The starting design was an antibody Fv modelled against a bacterial anti-sigma factor, possibly a single domain of it.

Target sequence: MKQTDEITIKLGKDEALVLFEFLSRINDKDSKEIFEDQAEQKTLWILEGQLEKQLVEPFKPDYKDIIKEARNKIRDEE

Starting design: VH: QVQLVQSGAEVKKPGASVKVSCKGSGYPLILGAMHWVRQAPGQRLEWIGEIVGYNGDTKYNQKFKGRVTLTVDISASTAYMELSSLRSEDTAVYYCARNRVIAYKGEVIWIWGQGTLVTVSS VL: DVVMTQSPLSLPVTPGEPASISCRSSQSVVFGEPGNILNWYLQKPGQSPQLLIYGISIRASGVPDRFSGSGSGTDFTLKISRVEAEDVGVYYCMQLRDSVLTFGQGTKVEIK

The two are predicted to dock like this:
């Protein structure tokens, strides 16, 4: 395998914020039962780290409003 | 519980190299962005560089260009900083540090190692 | 590159009195833009730095409300409304910009 086999995924800012919020929660818990293989867990840790490096919204005073609005925009109407 | 623990103090002669280790525990800190910072006696904190553990990407302060190498051993949960061609002005406490954003709790923390004193003297 | 300049560099205080520390950036800090984050740290004697304030004005968990941060553009301020003996140490402002950490010179706060 070439060491440069990478796939680029594009997310909207709202999608990235919601995904990061979820990853920060699931990866903070030792929930082994949701993983079929530890490789899945490690992949989620890596994904969380990538989003963590790019997002600044968690550092803003109004982050709770930002994430609430992001969820509102993405959620299907119920 | 979540912490960074560094290797012990070192005494080196000018021209030698030093390799400082930084072991993470309690959370996979090593997979994220790890910074290295030093503080010479009576001086400000000085950034050395950053290594991103999952892919090995590095960024260095140009002041240290060619003398510093940052690496990570993921299986050992340990980051390393190697500084070569040591000079007396490299005498400092060396720290590893990682920002962690716990978004679902609305928390930001910085986890610092305890520091490693490197003394360079004739 | 960015230079962070603190003043004063030495700040002797009487317990119970307010203290104010200034930090100036050589380049404008656009708060909330990617890669531009401004923090304050306290380094107590013999210890690693401890985060006090992140994002200019947000107190880190467990930090007393006597600490507050403010500012915009190139000028930032850390205030201690009533200094206590445990507040002695060196205070640093720090900018994280595009993976690079840049620290001010430090302000040594000590009881006079």
């Amino acid at each position: 395998m070439k060491q440069t086999d990478e796939i680029t995924i594009k997310l909207g800012k709202d999608e990235a914020l919601v995904l990061f919020e979820f990853l920060s929660r699931i990866n903070d818990k030792d929930s082994k039962e949701i993983f079929e293989d530890q490789a899945e867990q490690k992949t989620l840790w890596i994904l969380e780290g990538q989003l963590e490096k790019q997002l600044v919204e968690p550092f803003k005073p109004d982050y709770k409003d930002i994430i609430k609005e992001a969820r509102n925009k993405i959620r299907d109407e119920e | 519980q979540v912490q960074l623990v560094q290797s012990g103090a070192e005494v080196k002669k000018p021209g030698a190299s030093v390799k400082v280790s930084c072991k993470g525990s309690g959370y996979p800190l090593i997979l994220g962005a790890m910074h290295w910072v030093r503080q010479a006696p009576g001086q400000r904190l000085e950034w050395i560089g950053e290594i991103v553990g999952y892919n090995g990407d590095t960024k260095y302060n140009q002041k240290f260009k060619g003398r510093v190498t940052l690496t990570v051993d993921i299986s050992a949960s340990t980051a390393y900083m190697e500084l070569s061609s040591l000079r007396s002005e490299d005498t400092a406490v060396y720290y590893c540090a990682r920002n962690r954003v716990i978004a679902y709790k609305g928390e930001v923390i910085w986890i610092w190692g305890q520091g490693t004193l490197v003394t360079v003297s004739s | 590159d960015v230079v962070m300049t603190q003043s004063p560099l030495s700040l002797p205080v009487t317990p119970g009195e307010p203290a104010s520390i200034s930090c100036r950036s050589s380049q404008s800090v656009v708060f909330g833009e990617p890669g531009n984050i401004l923090n304050w740290y306290l380094q107590k004697p013999g210890q690693s730095p401890q985060l006090l304030i992140y994002g200019i004005s947000i107190r880190a968990s467990g930090v007393p409300d006597r600490f507050s941060g403010s500012g915009s553009g190139t000028d930032f301020t850390l205030k201690i409304s009533r200094v206590e003996a445990e507040d002695v140490g060196v205070y640093y402002c720090m900018q994280l910009r595009d993976s690079v950490l840049t620290f001010g010179q430090g302000t040594k706060v000590e009881i006079k």

All structures were predicted, and effects on binding were computed from their interfaces rather than measured. Numbering is sequential along each chain, and antibody residues are marked heavy or light.

The Fv sat on a mostly helical surface. In CDR-H3, heavy V101 lay against target F20, E52, P58 and F59, while heavy R100, Y104 and K105 converged on target D28. CDR-H1 covered the area around target W45, and CDR-H2 reached target I46, Q50 and K53. The light chain mainly met target F59 through P61.

## Heavy V101Y

Predicted affinity fell with heavy V101Y, so the start remained the current lead. The tyrosine reached target E21 and Y63 but gave up valine's contact with target F59 and its backbone hydrogen bond to target E52. The larger ring probably displaced CDR-H3.

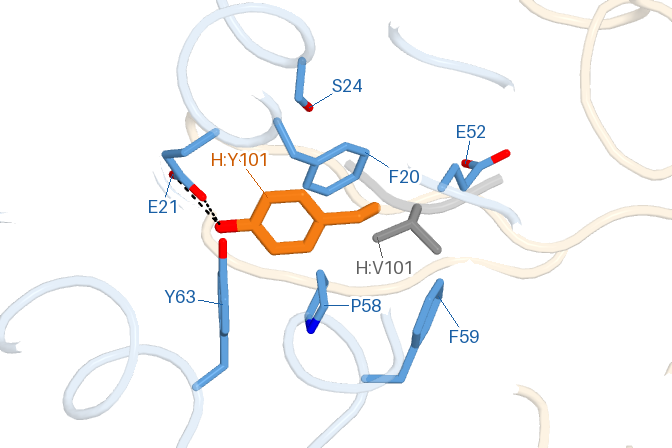
Heavy V101Y, with the old side chain gray, the new one orange, and target residues including F20, E21, E52 and F59 blue. The close-ups each come from a single predicted structure, whose polar contacts are dashed; a bond that most other predictions lack is treated as absent in the text.

## Heavy Y27N/E50D/R100Y

Heavy Y27N/E50D/R100Y, spread over the heavy CDRs, strongly disfavored binding in the model. Heavy N27 lost the tyrosine's hold on target N27 and E48. Heavy D50, still acidic but shorter, no longer bridged to target K53, and heavy Y100 lacked the salt bridge to target D28. No single loss could be blamed.

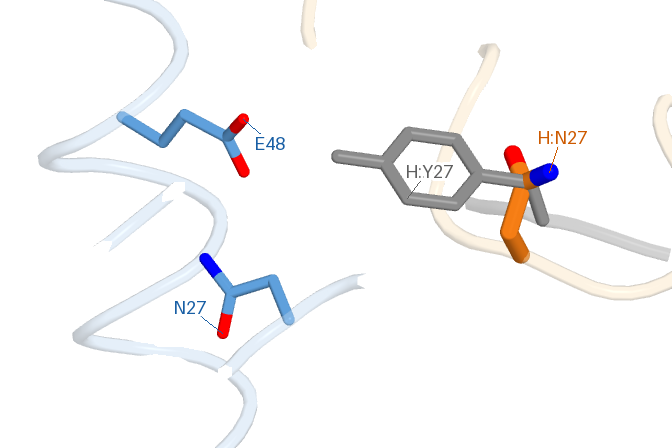
Heavy Y27N beside target N27 and E48.

## Heavy Y54G/R98W/N99R

The mutant with heavy Y54G/R98W/N99R was predicted to underperform the current lead by a wide margin. The edits removed a CDR-H2 ring that had rested on target I46 and Q50 and a CDR-H3 charge paired with target E52. The mutant could not be placed reliably, so its new contacts were unknown.

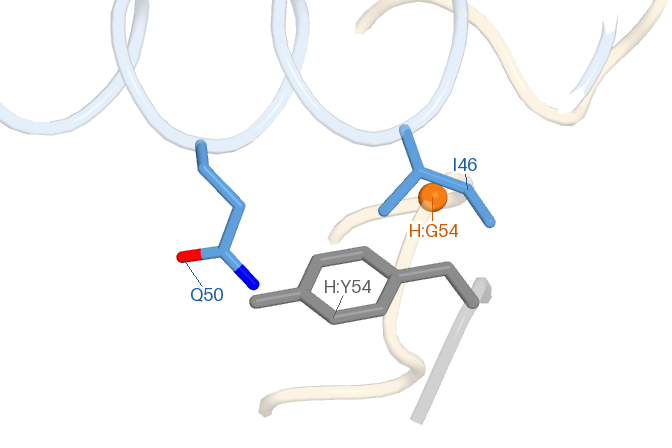
Heavy Y54G beside target I46 and Q50.

## Heavy Y27K/R98Y/V101E

Heavy Y27K/R98Y/V101E was expected to bind far less avidly than the current lead. It too yielded no trustworthy binding geometry. Glutamate at heavy 101 plausibly suited neither the hydrophobic patch around target F20 nor the acidic target E52, but the side chains that had bonded to target E48 and E52 were replaced at the same time.

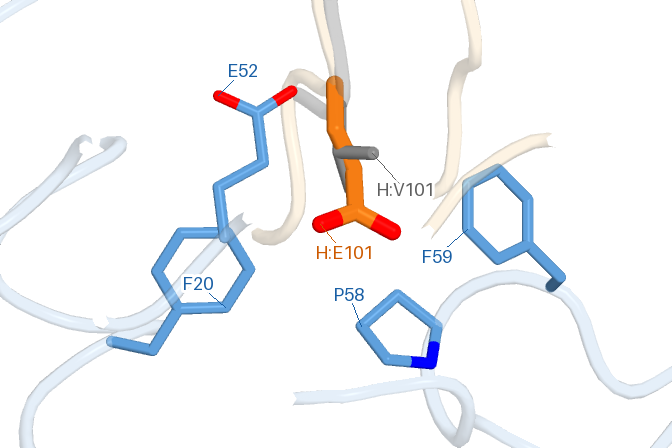
Heavy V101E among target F20, E52, P58 and F59.

## Heavy R100N

Computed affinity dropped with heavy R100N. The short, neutral asparagine only grazed target E52, and the salt bridge to target D28 was gone, as was the hydrogen bond from heavy Y27 to target E48. Arginine's reach and charge both seemed useful here.

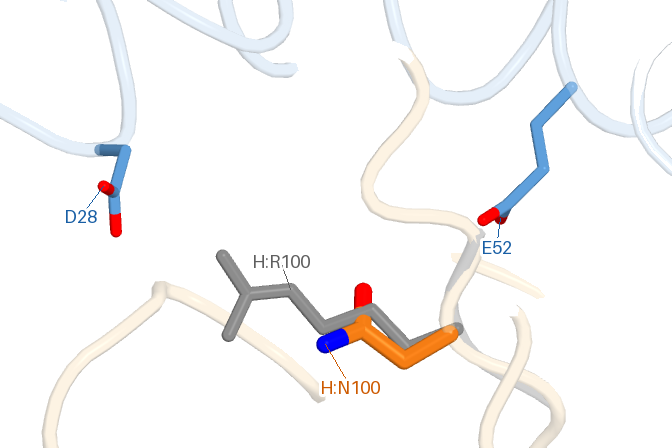
Heavy R100N with target D28 and E52.

## Heavy L31R

Heavy L31R in CDR-H1 favored predicted binding, and this mutant became the current lead. Leucine had rested on target K42 and W45. Arginine kept target W45, formed salt bridges with target D28 and E48, and hydrogen-bonded to the backbone of target N27. Heavy I30 also gained target W45. Together these apparently outweighed losses elsewhere, including the bridge from heavy R98 to target E52.

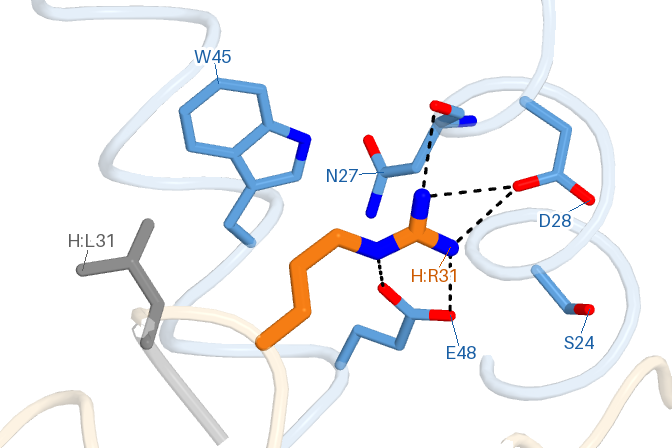
Heavy L31R near target N27, D28, W45 and E48, with the old binder laid onto the new pose.

## Heavy Y104S

The mutant with heavy Y104S fell far short of the current lead in predicted binding. This CDR-H3 tyrosine had lain across target E21, S24, R25 and D28, hydrogen-bonding to the last. Serine made no lasting contact, presumably because its hydroxyl could not reach the helix without the ring.

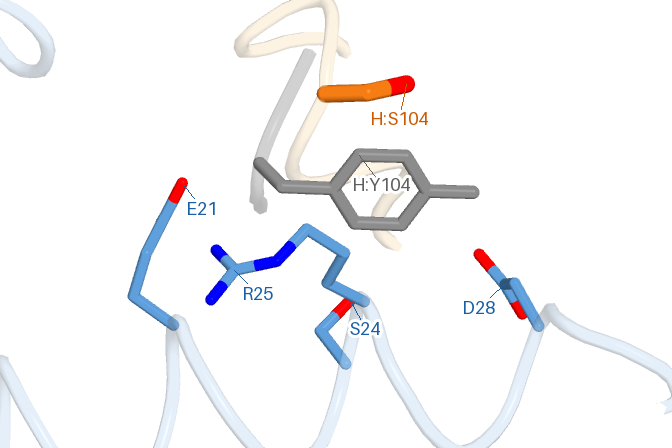
Heavy Y104S with target E21, S24, R25 and D28.

## Heavy Y104W

Heavy Y104W was expected to bind less avidly than the current lead. Tryptophan retained most of the packing and a hydrogen bond to target D28, and it bonded to the backbone of target S24, but it lost target E21. Such similar contacts did not clearly explain the decline.

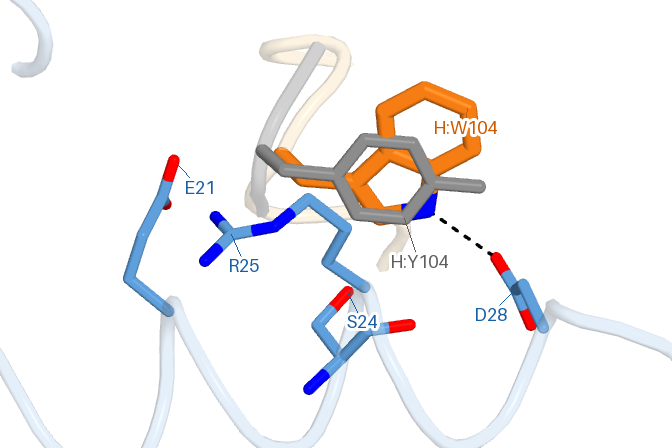
Heavy Y104W with target E21, S24, R25 and D28.

## Heavy R31K

Modelled affinity declined with heavy R31K. Lysine preserved the contact with target W45 and the salt bridge to target E48 but let go of target N27 and D28. Arginine's broad guanidinium group could apparently span partners that a single amine could not.

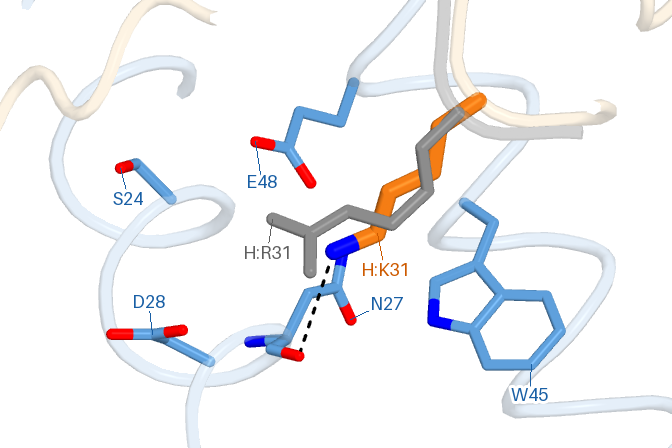
Heavy R31K near target N27, D28, W45 and E48.

## Heavy Y104F

Heavy Y104F disfavored binding in the prediction. The ring still lay on target S24, R25 and D28, but the hydrogen bond to target D28 and the contact with target E21 disappeared. Heavy R31 also lost its bridge to target D28, suggesting that the hydroxyl helped organize this polar cluster.

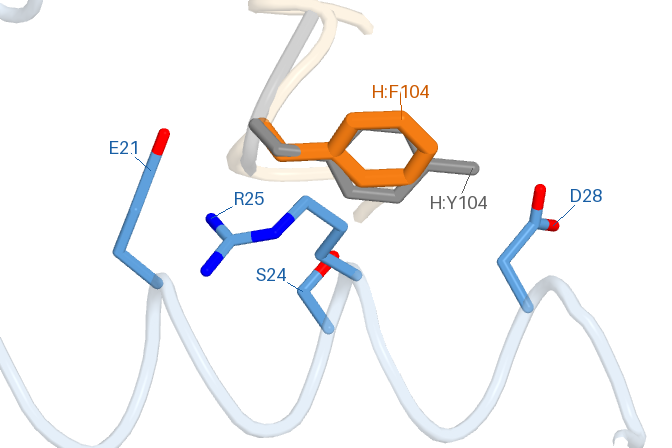
Heavy Y104F with target E21, S24, R25 and D28.

## Heavy N99Y

The mutant with heavy N99Y was predicted to outbind the current lead and replaced it, with heavy R31 retained. Asparagine in this CDR-H3 position had only brushed target E52 and F59, whereas tyrosine settled against both. The ring probably filled spare room beside the target phenylalanine, although heavy Y104 lost touch with target E21.

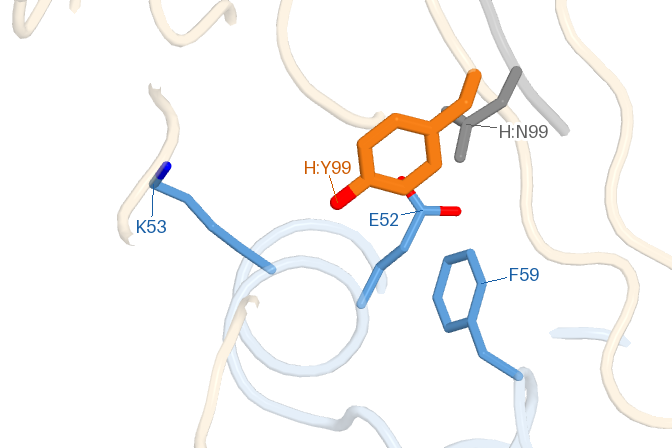
Heavy N99Y beside target E52, K53 and F59.

## Heavy R100H

Heavy R100H was expected to bind less tightly than the current lead. Histidine skimmed target D28, E48 and E52 without replacing arginine's salt bridge to target D28. Shorter and mostly uncharged, it seemed to share asparagine's limitations.

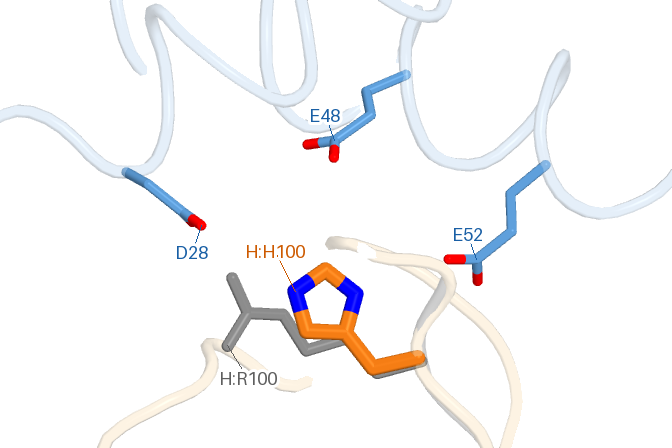
Heavy R100H near target D28, E48 and E52.

## Heavy P28H/I30M with light G35L

Predicted affinity rose with heavy P28H/I30M and light G35L, and all three edits passed into the current lead. In CDR-H1 the partners stayed the same: target W45 for heavy H28, and target K42, W45 and I46 for heavy M30. In CDR-L1, leucine covered target V56 and F59 where glycine had offered almost nothing, and light F31 gained target V56. Fuller hydrophobic coverage was a plausible cause, but none of the edits was tested alone.

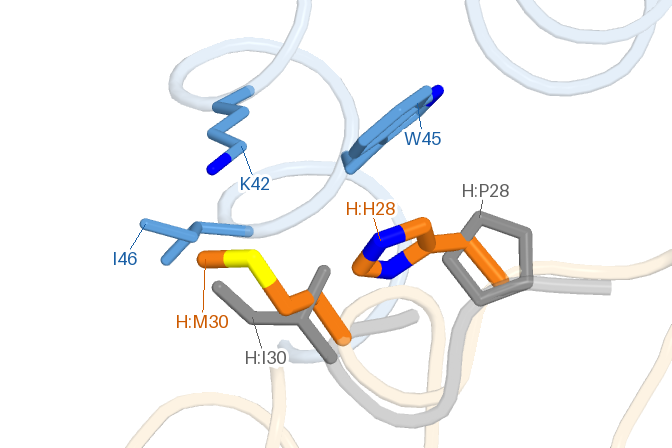
Heavy P28H/I30M against target K42, W45 and I46.

## Heavy Y54E/R100L/V108I

Heavy Y54E/R100L/V108I sharply disfavored modelled binding. Heavy E54 kept target I46 but lost target G49 and Q50, heavy L100 could not pair with target D28, and heavy M30 left its patch. Heavy R31 also came near the like-charged target K42. Heavy I108 added target P58 and heavy R98 regained target E52, but these gains evidently did not compensate.

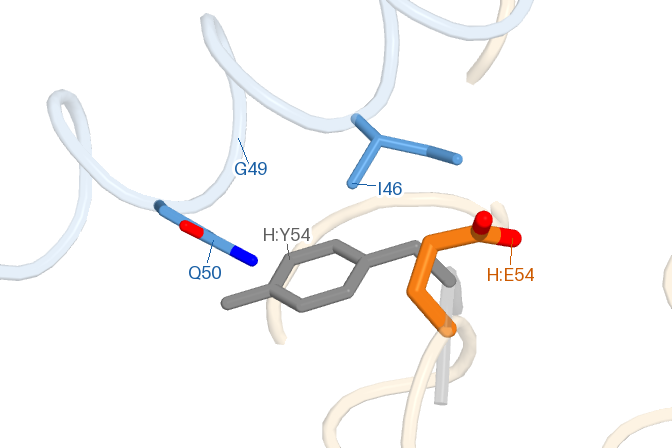
Heavy Y54E beside target I46, G49 and Q50.

## Heavy Y99D with light I37Y/G55M

The mutant with heavy Y99D and light I37Y/G55M trailed far behind the current lead in computed binding. Aspartate gave up the tyrosine's packing on target E52 and F59 and put a negative charge near an acidic residue. Light Y37 and M55 both contacted target F59, yet light Y54 lost that contact and light I58 lost target K60. Crowding may have contributed, though the effects could not be separated.

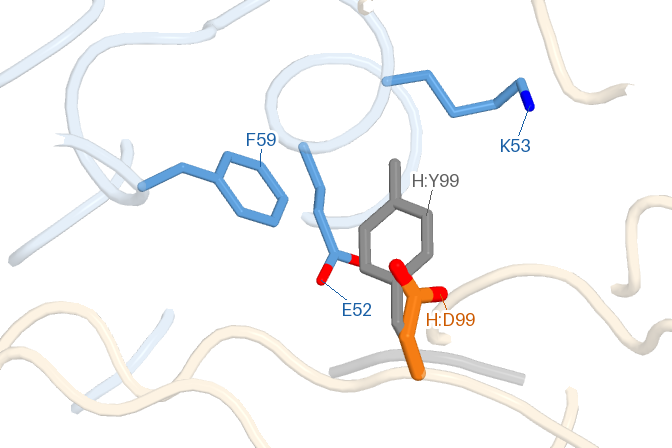
Heavy Y99D beside target E52, K53 and F59.

## Heavy R31I

Heavy R31I was expected to bind about as well as the current lead and was not carried forward. Isoleucine shed arginine's polar bonds and took over target K42, W45 and I46 from heavy M30. Meanwhile heavy H28 hydrogen-bonded to target E48, heavy Y27 met target W45, and heavy R98 bridged to target E52. This rearrangement may explain why isoleucine matched arginine here, when leucine had not among the earlier neighbors.

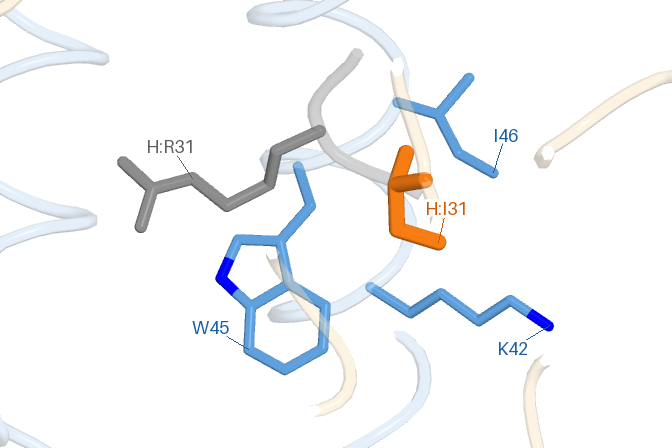
Heavy R31I near target K42, W45 and I46, with the old binder laid onto the new pose.

## Light E33Y

Predicted affinity stayed about level with light E33Y, leaving the current lead unchanged. This CDR-L1 edit exchanged a salt bridge to target K13 for packing on target Q54, L55 and V56 and a hydrogen bond to target E57. The two arrangements appeared to be of similar value.

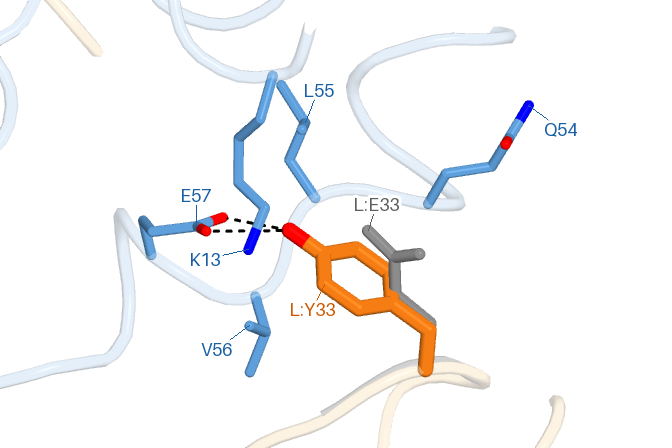
Light E33Y with target K13 and Q54 through E57.

## The final design and the target's preferences

The best design of the series carried heavy P28H/I30M/L31R/N99Y and light G35L. Its predicted binding was far better than the start's, and its interface was modelled with confidence.

Final design: VH: QVQLVQSGAEVKKPGASVKVSCKGSGYHLMRGAMHWVRQAPGQRLEWIGEIVGYNGDTKYNQKFKGRVTLTVDISASTAYMELSSLRSEDTAVYYCARYRVIAYKGEVIWIWGQGTLVTVSS VL: DVVMTQSPLSLPVTPGEPASISCRSSQSVVFGEPLNILNWYLQKPGQSPQLLIYGISIRASGVPDRFSGSGSGTDFTLKISRVEAEDVGVYYCMQLRDSVLTFGQGTKVEIK

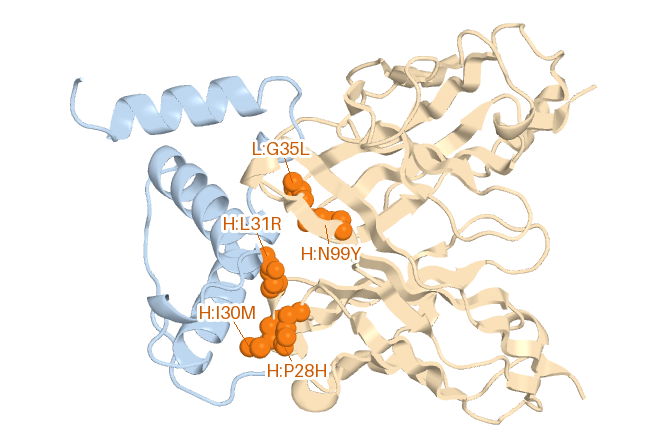
The whole final complex, with the target pale blue, the binder pale orange, and side chains that differ from the start as orange spheres.

Around target D28, the predictions favored arginine at heavy 100 and tyrosine at heavy 104, where both ring and hydroxyl seemed to count. At heavy 31, arginine reaching target D28 and E48 was preferred to leucine or lysine, although isoleucine matched it in a later background.

On the hydrophobic surface around target F20, V56 and F59, they favored compact valine over tyrosine at heavy 101, and an aromatic ring at heavy 99. Light L35 on this surface, and heavy H28 and M30 over target W45, were supported only as a group. Light 33 accepted either glutamate or tyrosine.

The predictions argued against removing the charge at heavy 100, adding bulk at heavy 101 and, especially, shrinking heavy 104. Acids at heavy 54, 99 or 101 and replacements of heavy Y27, E50, Y54 or R98 also looked risky, but that evidence came only from combined edits.